# Fitting an antibody to an acidic face of ATP synthase subunit F

This site on bacterial ATP synthase subunit F is crowded with aspartate and glutamate, interrupted by a few nonpolar side chains. Carboxylates are costly to remove from water, so a binder must offer charged or hydrogen-bonding partners for those it covers while also fitting the surface between them.

Target sequence: MNKIYLIGDMHTVSAFRLAGVAGVVSDKTGVADCLEDVIAKGDAGIVAITSELAREIQEKITAMALSGALPVIVEIPGIDDAEGFGMSALGYVSEALGIAL

Starting antibody Fv: VH: QVQLKQSDAELVKPGASVKISCKASGYTFTKAHMHWVKQKPEQGLDWIGYIDPEDGTAKYNEKFKDKVTLTADKSSSTASMHLNSLTSEDSAVYFCKRGSGEKDYWGQGTTLTVSS VL: DILMTQSHKFMSTSVGDRVSITCKASQDVRSYLAWYQQKPGRSPKVLIYSVILRKTGVPDRFTGSGSGTDFTLTISNVQSEDLTDYFCQQTKDYPFTFGVGTKLELK

This is the structural model for those sequences.
């Protein structure tokens, strides 16, 4: 029940994997499936989802937050949307994890 | 073993309406959006739209919004596409699909022929 | 709408060759790019998603490359069953558009 999952685009997931954090690659057509699969694992405490993908399932995320359901869904910027300039992959991951935690 | 089984081919007259169905099995129907794709002979693929079976919310490609209505019936695990005011331009194979990447599944296609 | 351009509608090749099929997006689609194969009378099936990720079960002679607006599907050691249609699709923004396809045929 304490595991952190990431759902994001390939660039974001790749950056997290370099930092030793596992993630699931998805897109707008698949993100609903991905979230349900992560929830079904039963050990998720936090699911970080990049903003671009989170918008596709915003109603579900909002409903979960209002009900107090676990896991906690946290929206983070994707690496291609974060700062845009001069930030290393590890710098991005550090900032994004600060948002999720 | 996810399966999307589509209704049989249709031969219809111009001006009529038709319903093409897609019955899902092997997964929880409401857990994924159902997408629809049009393919005309010797042409590419057009994305039509999707429906979220959980709440019935649909999103349409603007080029199809006046032609197509998407619905989903949770009790039968069936998504349907309704096409109105048919013309020869609507003659095509129509696919339902769900997911992406490792979980990309397509129906077998339904051929619609609108005879002039 | 994001236009997906496959510059060659037909490409001729021989069994055993290496061929590259290109796809160009009219604007940046980041990594939201997939490649589909479609055999006559069949549904499309995904080969490559997110530009480079090969779906489980797809032979490793299929590779994807590119980024942003320019993408390539490369088939090494072409087999007779590969002589069929290939489409790219972007899923960055609605409507999720496809390329018109490239038919790979025997030289």
């Amino acid at each position: 029940m304490n595991k952190i999952y990431l759902i994001g685009d390939m660039h974001t997931v790749s950056a997290f994997r370099l930092a030793g954090v596992a993630g699931v690659v998805s897109d707008k057509t698949g993100v609903a499936d991905c979230l349900e699969d992560v929830i079904a694992k039963g050990d998720a405490g936090i699911v970080a989802i990049t903003s671009e993908l989170a918008r596709e399932i915003q109603e579900k995320i909002t409903a979960m937050a209002l009900s107090g359901a676990l896991p906690v869904i946290v929206e983070i910027p994707g690496i291609d949307d974060a700062e845009g300039f001069g930030m290393s992959a590890l710098g991005y991951v550090s900032e994004a994890l600060g948002i999720a935690l | 073993q996810v399966q999307l089984k589509q209704s049989d081919a249709e031969l219809v007259k111009p001006g009529a309406s038709v319903k093409i169905s897609c019955k899902a099995s092997g997964y929880t129907f409401t857990k994924a959006h159902m997408h629809w794709v049009k393919q005309k002979p010797e042409q590419g693929l057009d994305w039509i739209g999707y429906i979220d079976p959980e709440d019935g919310t649909a999103k349409y490609n603007e080029k199809f919004k006046d032609k197509v209505t998407l619905t989903a019936d949770k009790s039968s695990s069936t998504a349907s596409m309704h096409l109105n005011s048919l013309t020869s331009e609507d003659s095509a194979v129509y696919f339902c699909k769900r997911g992406s990447g490792e979980k990309d599944y397509w129906g077998q296609g339904t051929t619609l022929t609108v005879s002039s | 709408d994001i236009l997906m351009t496959q510059s060659h509608k037909f490409m001729s090749t021989s069994v055993g060759d290496r061929v590259s099929i290109t796809c160009k997006a009219s604007q940046d689609v980041r990594s939201y790019l997939a490649w589909y194969q479609q055999k006559p009378g069949r549904s499309p099936k995904v080969l490559i998603y997110s530009v480079i990720l090969r779906k489980t079960g797809v032979p490793d002679r299929f590779t994807g490359s590119g980024s942003g607006t320019d993408f390539t599907l490369t088939i090494s050691n072409v087999q007779s069953e590969d002589l069929t249609d290939y489409f790219c699709q972007q899923t960055k923004d609605y409507p999720f558009t496809f390329g018109v396809g490239t038919k790979l045929e025997l030289k």

Residues are numbered sequentially along each chain, and antibody residues are marked heavy or light. All structures and binding effects described here come from computation, and none has been measured. Each mutant is compared with the working design, the best one up to that point.

## The central loop and its neighboring patch

What happens when heavy G101Y is combined with light F96V? The pair is predicted to be beneficial, and both replacements enter the working design. The glycine makes no lasting contact, whereas heavy Y101 lies against target D27 and hydrogen bonds to it. Light V96 only grazes target T29, giving up the phenylalanine's packing on K28 and T29. Heavy H35 gains a hydrogen bond to the T29 backbone, while heavy S100 loses its bond to D27. The tyrosine plausibly helps by both covering and bonding to a carboxylate, though neither replacement is tested alone.

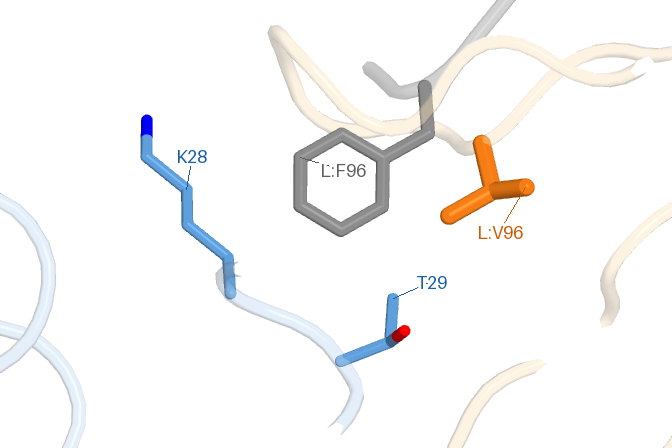
Light F96V beside target K28 and T29, with the old side chain in gray, the new one in orange and target residues in blue. Here and below, any dashes link polar atoms that lie close in one sampled model; the text counts only contacts that most of the models share.

How does light S50N fare? It is predicted to be strongly deleterious and is discarded. The serine, in CDR-L2, rests on target M10. Asparagine keeps that contact and reaches V25, but light Y49 loses its own packing on V25. A larger polar group may intrude on this nonpolar patch and displace a better partner.

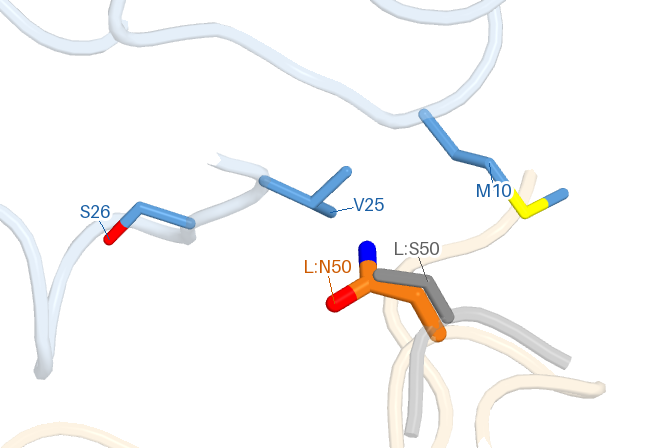
Light S50N with target M10, V25 and S26.

What follows from heavy Y101P with light Y32K? The mutant is far less likely to bind, by the model, and cannot be placed reliably, so both tyrosines stay. Heavy Y101 bonds to target D27, while light Y32 packs against D9, D27 and E52 and bonds to E52. Lysine has a suitable charge but no broad ring, and proline has no hydrogen-bond donor. Either loss could matter.

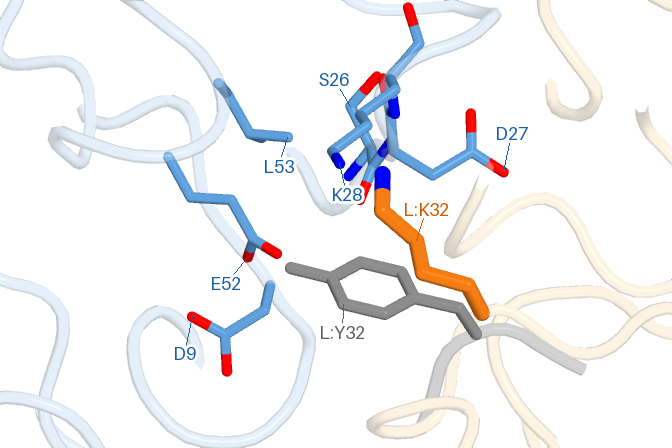
Light Y32K overlaid on the earlier pose, among target D9, D27, E52 and L53.

## The acidic helices

What does heavy R98L do? It is predicted to destabilize the complex severely, leaving no dependable binding geometry, and the arginine is retained. Heavy R98, at the base of CDR-H3, forms a salt bridge with target D33. Leucine cannot compensate that charge, which suggests the pairing is important, although the arginine may also support the loop's shape.

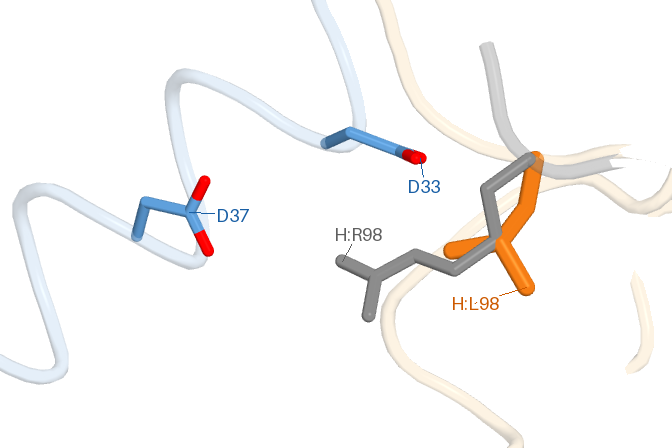
Heavy R98L superimposed on the earlier pose, near target D33 and D37.

And heavy T57K? This replacement is predicted to be advantageous and joins the working design. The threonine in CDR-H2 has no persistent target contact, but the longer, positive lysine forms a salt bridge with target E59. With nothing else replaced, the likely explanation is that it engages another carboxylate without sacrificing an existing contact.

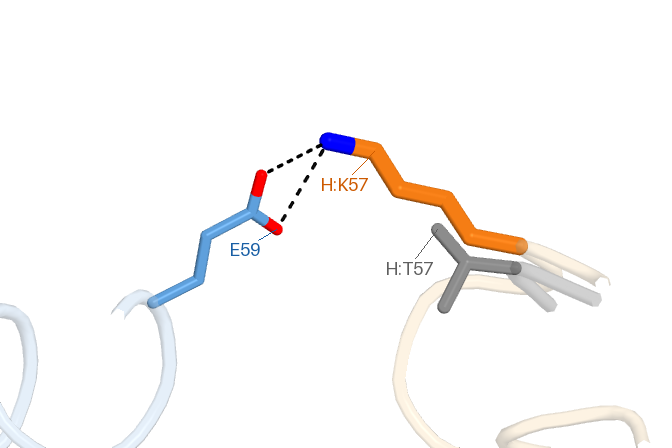
Heavy T57K and target E59.

## The light-chain surface

What is the effect of light Y49A together with light Y94V? The pair is predicted to be highly damaging and is set aside. Light Y49, a framework residue, covers target V25, and light Y94 in CDR-L3 packs against K28 and E56 while hydrogen bonding to E56. Both new side chains are smaller and lack a hydroxyl. With no trustworthy model of the complex, the blame cannot be divided.

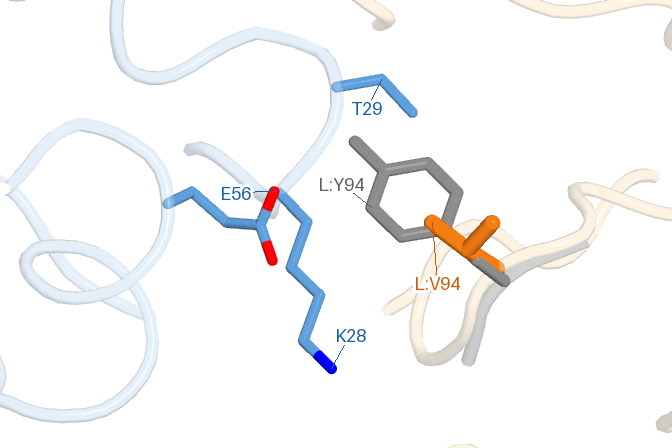
Light Y94V mapped onto the earlier pose, with target K28, T29 and E56.

How does the complex respond to light S50G and light T91A? Binding becomes much less likely, by the model, and the working design stands. The mutant's position on the target is uncertain. Light S50 ordinarily touches target M10, and light T91 bonds to D27 while packing on D27 and T29. Trimming both probably loosens the fit and deprives D27 of a hydroxyl partner.

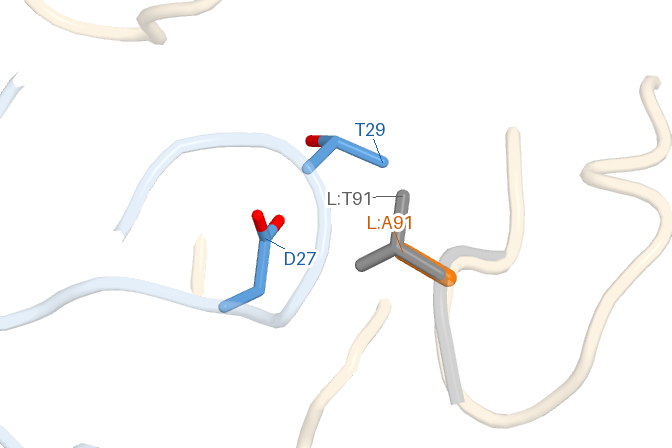
Light T91A overlaid on the earlier pose, beside target D27 and T29.

What about light S31Q with light S50V? A large destabilization is predicted, so neither is kept. Both serines pack on target M10. Light Q31 merely brushes D9, M10 and H11, while light V50 contacts M10 and V25. Elsewhere, light Y32 loses its packing on D9, and light Y94 its packing on E56. Valine suits the patch chemically, but the added bulk of the pair may shift the light chain.

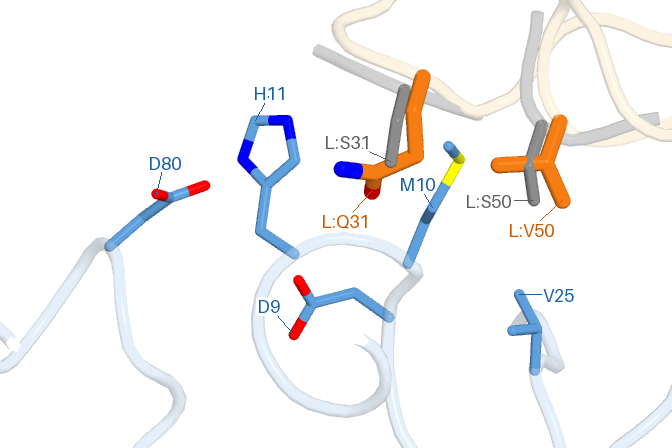
Light S31Q and S50V around target D9, M10, H11 and V25.

What comes of heavy R98Q plus light Y49D? The combination is predicted to be severely deleterious, yields no credible pose and is dropped. Glutamine cannot reproduce the arginine's salt bridge to target D33. Aspartate replaces the ring covering V25 with a negative charge facing an acidic protein. Heavy R98L suggests that losing the arginine could suffice, so the aspartate's share is unclear.

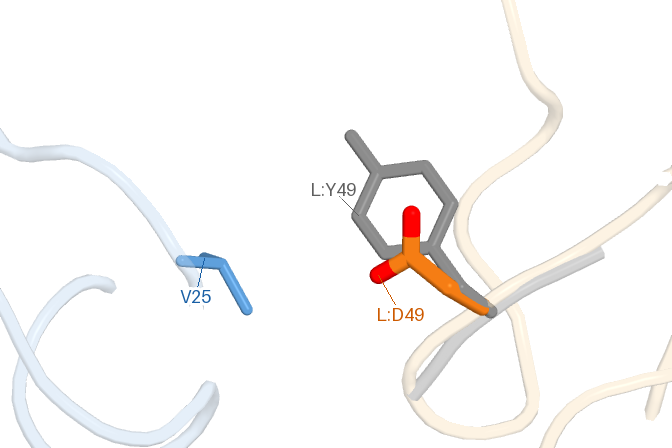
Light Y49D placed on the earlier pose, next to target V25.

## CDR-H1 and the surrounding loops

How do heavy K31R and light R30S perform together? They are predicted to be damaging and are not carried forward. Heavy R31 keeps the lysine's packing on target E36 and adds a salt bridge to it. However, light S30 scarcely reaches D80, whereas the arginine pairs with both E52 and D80. Light K92 picks up E52, but the gains apparently fail to repay the loss of positive charge at that acidic cluster.

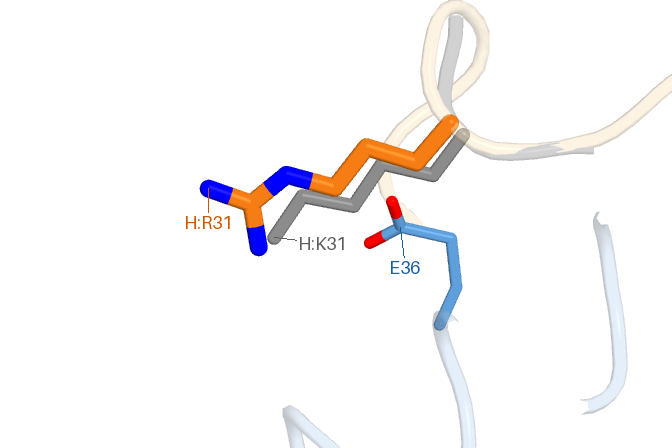
Heavy K31R and target E36.

What results from heavy H35N with heavy S100L? This mutant is much less likely to bind, by the model, and is rejected with its placement unresolved. Heavy H35 sits against target T29, and heavy S100 lies lightly along S26, G30 and D33. Asparagine may lose the histidine's fit, or leucine may crowd the target loop. The pair does not distinguish these possibilities.

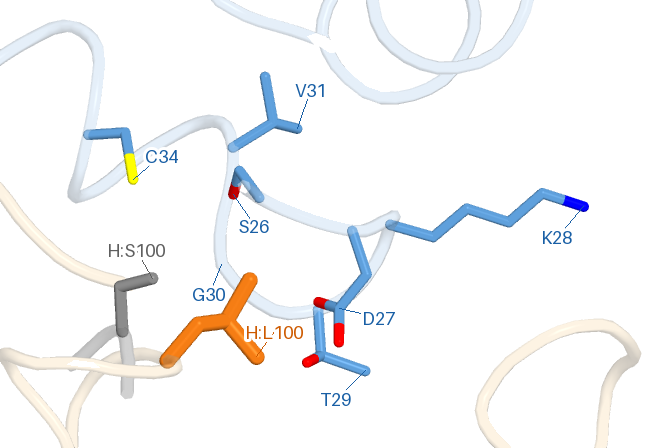
Heavy S100L superimposed on the earlier pose, by target S26, D27, T29 and G30.

## CDR-L2 and the methionine patch

What does light S50L bring? It is predicted to be very damaging, with no well-defined complex, and serine remains. Leucine would seem a natural partner for target M10, which the serine touches. Taken with the asparagine and valine mutants, the result suggests that space limits this position, whatever the polarity of the larger side chain.

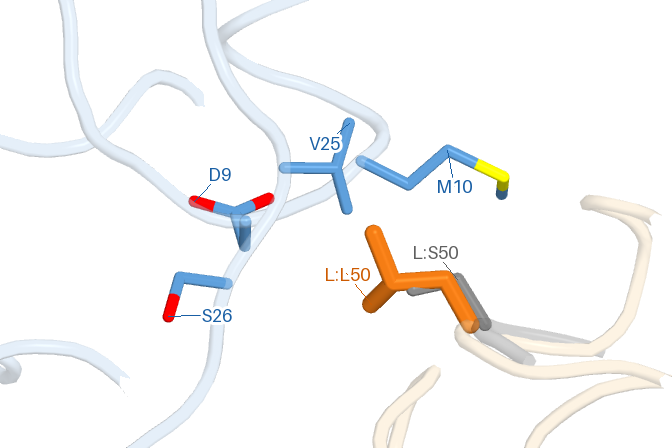
Light S50L overlaid on the earlier pose, with target D9, M10, V25 and S26.

What happens with heavy K103E and light S50R? The pair is predicted to destabilize the complex greatly and is left behind. No convincing arrangement emerges. Heavy K103 lies at the edge of contact with target D37, where glutamate would bring like charges together. Arginine puts a long, charged side chain in the seemingly tight space beside M10. Either could be responsible.

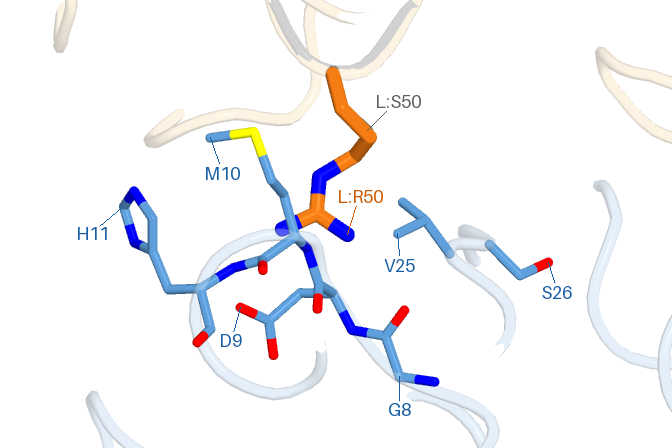
Light S50R mapped onto the earlier pose, near target D9, M10, H11 and V25.

How do light S31T and light Y94T affect the design? Together they are predicted to stabilize the complex, and both are adopted. Light T31 keeps the serine's contact with target M10 and extends it to H11, a modest enlargement that preserves the hydroxyl. Light T94 gives up the tyrosine's packing on K28 and E56 and its bond to E56, remaining only marginally in touch. Meanwhile heavy K59 pairs with E56, light K92 pairs with E52, and light Y32 packs on target L53, although light L53 leaves V25. Removing the ring may open E56 to a charged partner, but the credit belongs to the pair.

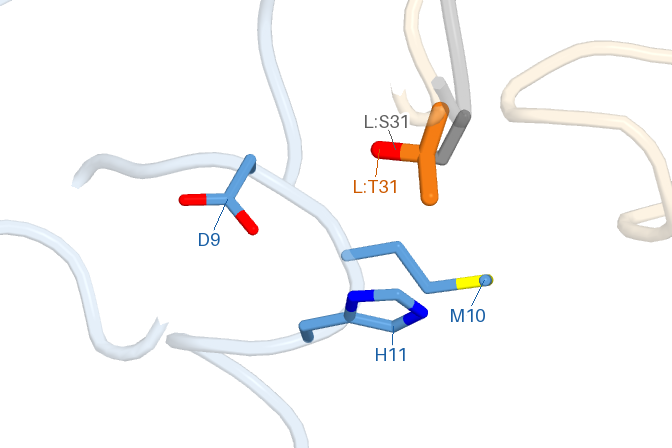
Light S31T with target D9, M10 and H11.

## CDR-H3 and its neighbors

What is the result of heavy Y50R with heavy G99Y? The mutant is less likely to bind, by the model, so the working design is unchanged. Heavy R50 turns a hydrogen bond with target E56 into a salt bridge, and heavy Y99 packs on T29, which the glycine only skims. Yet heavy S100 loses a bond to D27, light Y32 leaves target L53, and light R30 trades D81 for D80. With gains and losses mixed, the contacts do not clearly explain the decline.

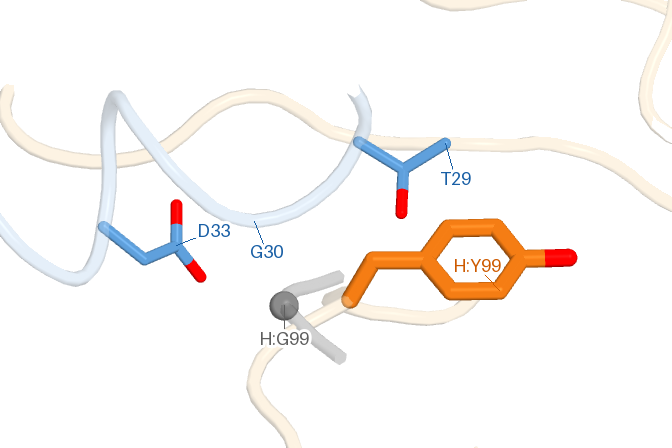
Heavy G99Y beside target T29, G30 and D33.

What about heavy A32R alongside heavy Y101T? The pair is predicted to be neutral and is not adopted. Where alanine hardly meets target D33, heavy R32 bonds to its backbone, packs on D33 and E36, and forms a salt bridge with D37. Heavy T101, however, loses the tyrosine's packing along V25, S26 and D27 and its bond to D27. A gain and a loss may be cancelling.

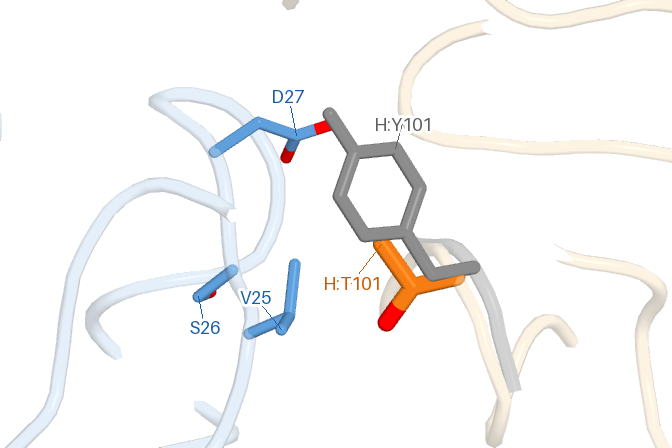
Heavy Y101T along target V25, S26 and D27.

What do heavy S100R and light Y32A do? They are predicted to be strongly deleterious, with no reliable docking, and neither is retained. Heavy S100 hydrogen bonds to target D27, and arginine may be too large there despite its charge. Alanine removes the light Y32 ring that spans D9, D27, E52 and L53, along with its bond to E52. Both positions have now changed in two poorly predicted mutants, but never alone.

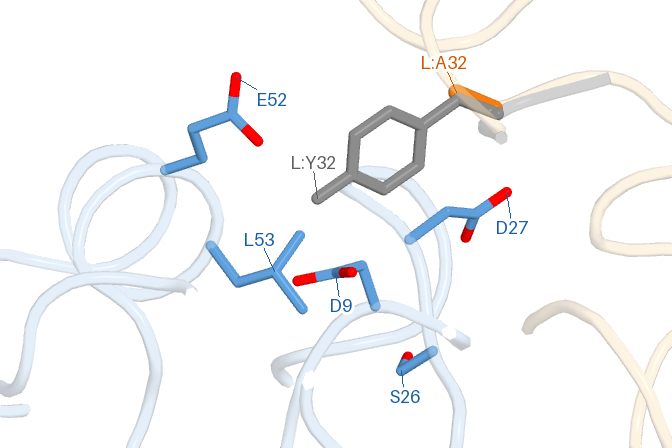
Light Y32A overlaid on the earlier pose, among target D9, D27, E52 and L53.

## The resulting complex

The best design carries heavy T57K and G101Y with light S31T, Y94T and F96V. It is far more likely to bind than the starting antibody, by the model, and its interface is predicted with confidence.

Final sequence: VH: QVQLKQSDAELVKPGASVKISCKASGYTFTKAHMHWVKQKPEQGLDWIGYIDPEDGKAKYNEKFKDKVTLTADKSSSTASMHLNSLTSEDSAVYFCKRGSYEKDYWGQGTTLTVSS VL: DILMTQSHKFMSTSVGDRVSITCKASQDVRTYLAWYQQKPGRSPKVLIYSVILRKTGVPDRFTGSGSGTDFTLTISNVQSEDLTDYFCQQTKDTPVTFGVGTKLELK

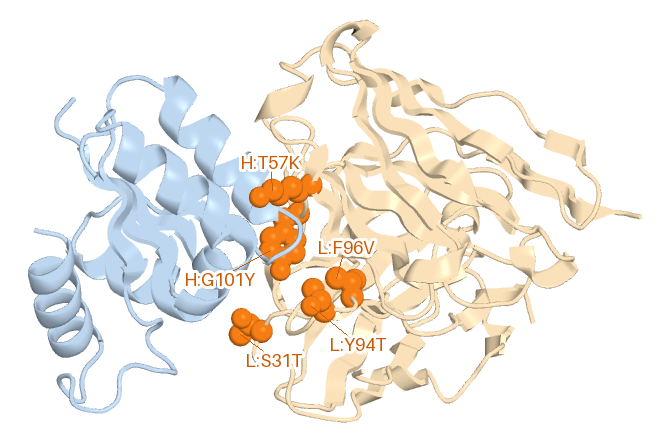
The whole final complex, with the target in pale blue, the antibody in pale orange and side chains that differ from the start as orange spheres.

## What this target wants from a binder

The predictions favor positive side chains that reach the target's carboxylates. Heavy R98 at D33 and heavy K57 at E59 have the most direct support. Heavy K59 at E56, heavy K103 at D37, light R30 at E52 and D81, and light K92 at E52 complete the pattern.

Around target D27, they favor hydroxyl groups and close packing: tyrosines at heavy 101 and light 32, with the smaller heavy S100 and light T91. Heavy H35 holds the neighboring T29. At target M10, compact side chains are preferred, with serine at light 50 and threonine at light 31. Light 94 and 96 can do without aromatic rings in the combinations adopted here.

The predictions argue against enlarging light 50, removing the charge of heavy R98 and, less directly, giving up light R30 or Y32, putting bulk at heavy 100 or adding acidic residues to this face. New contacts appear worthwhile only when the existing fit survives them.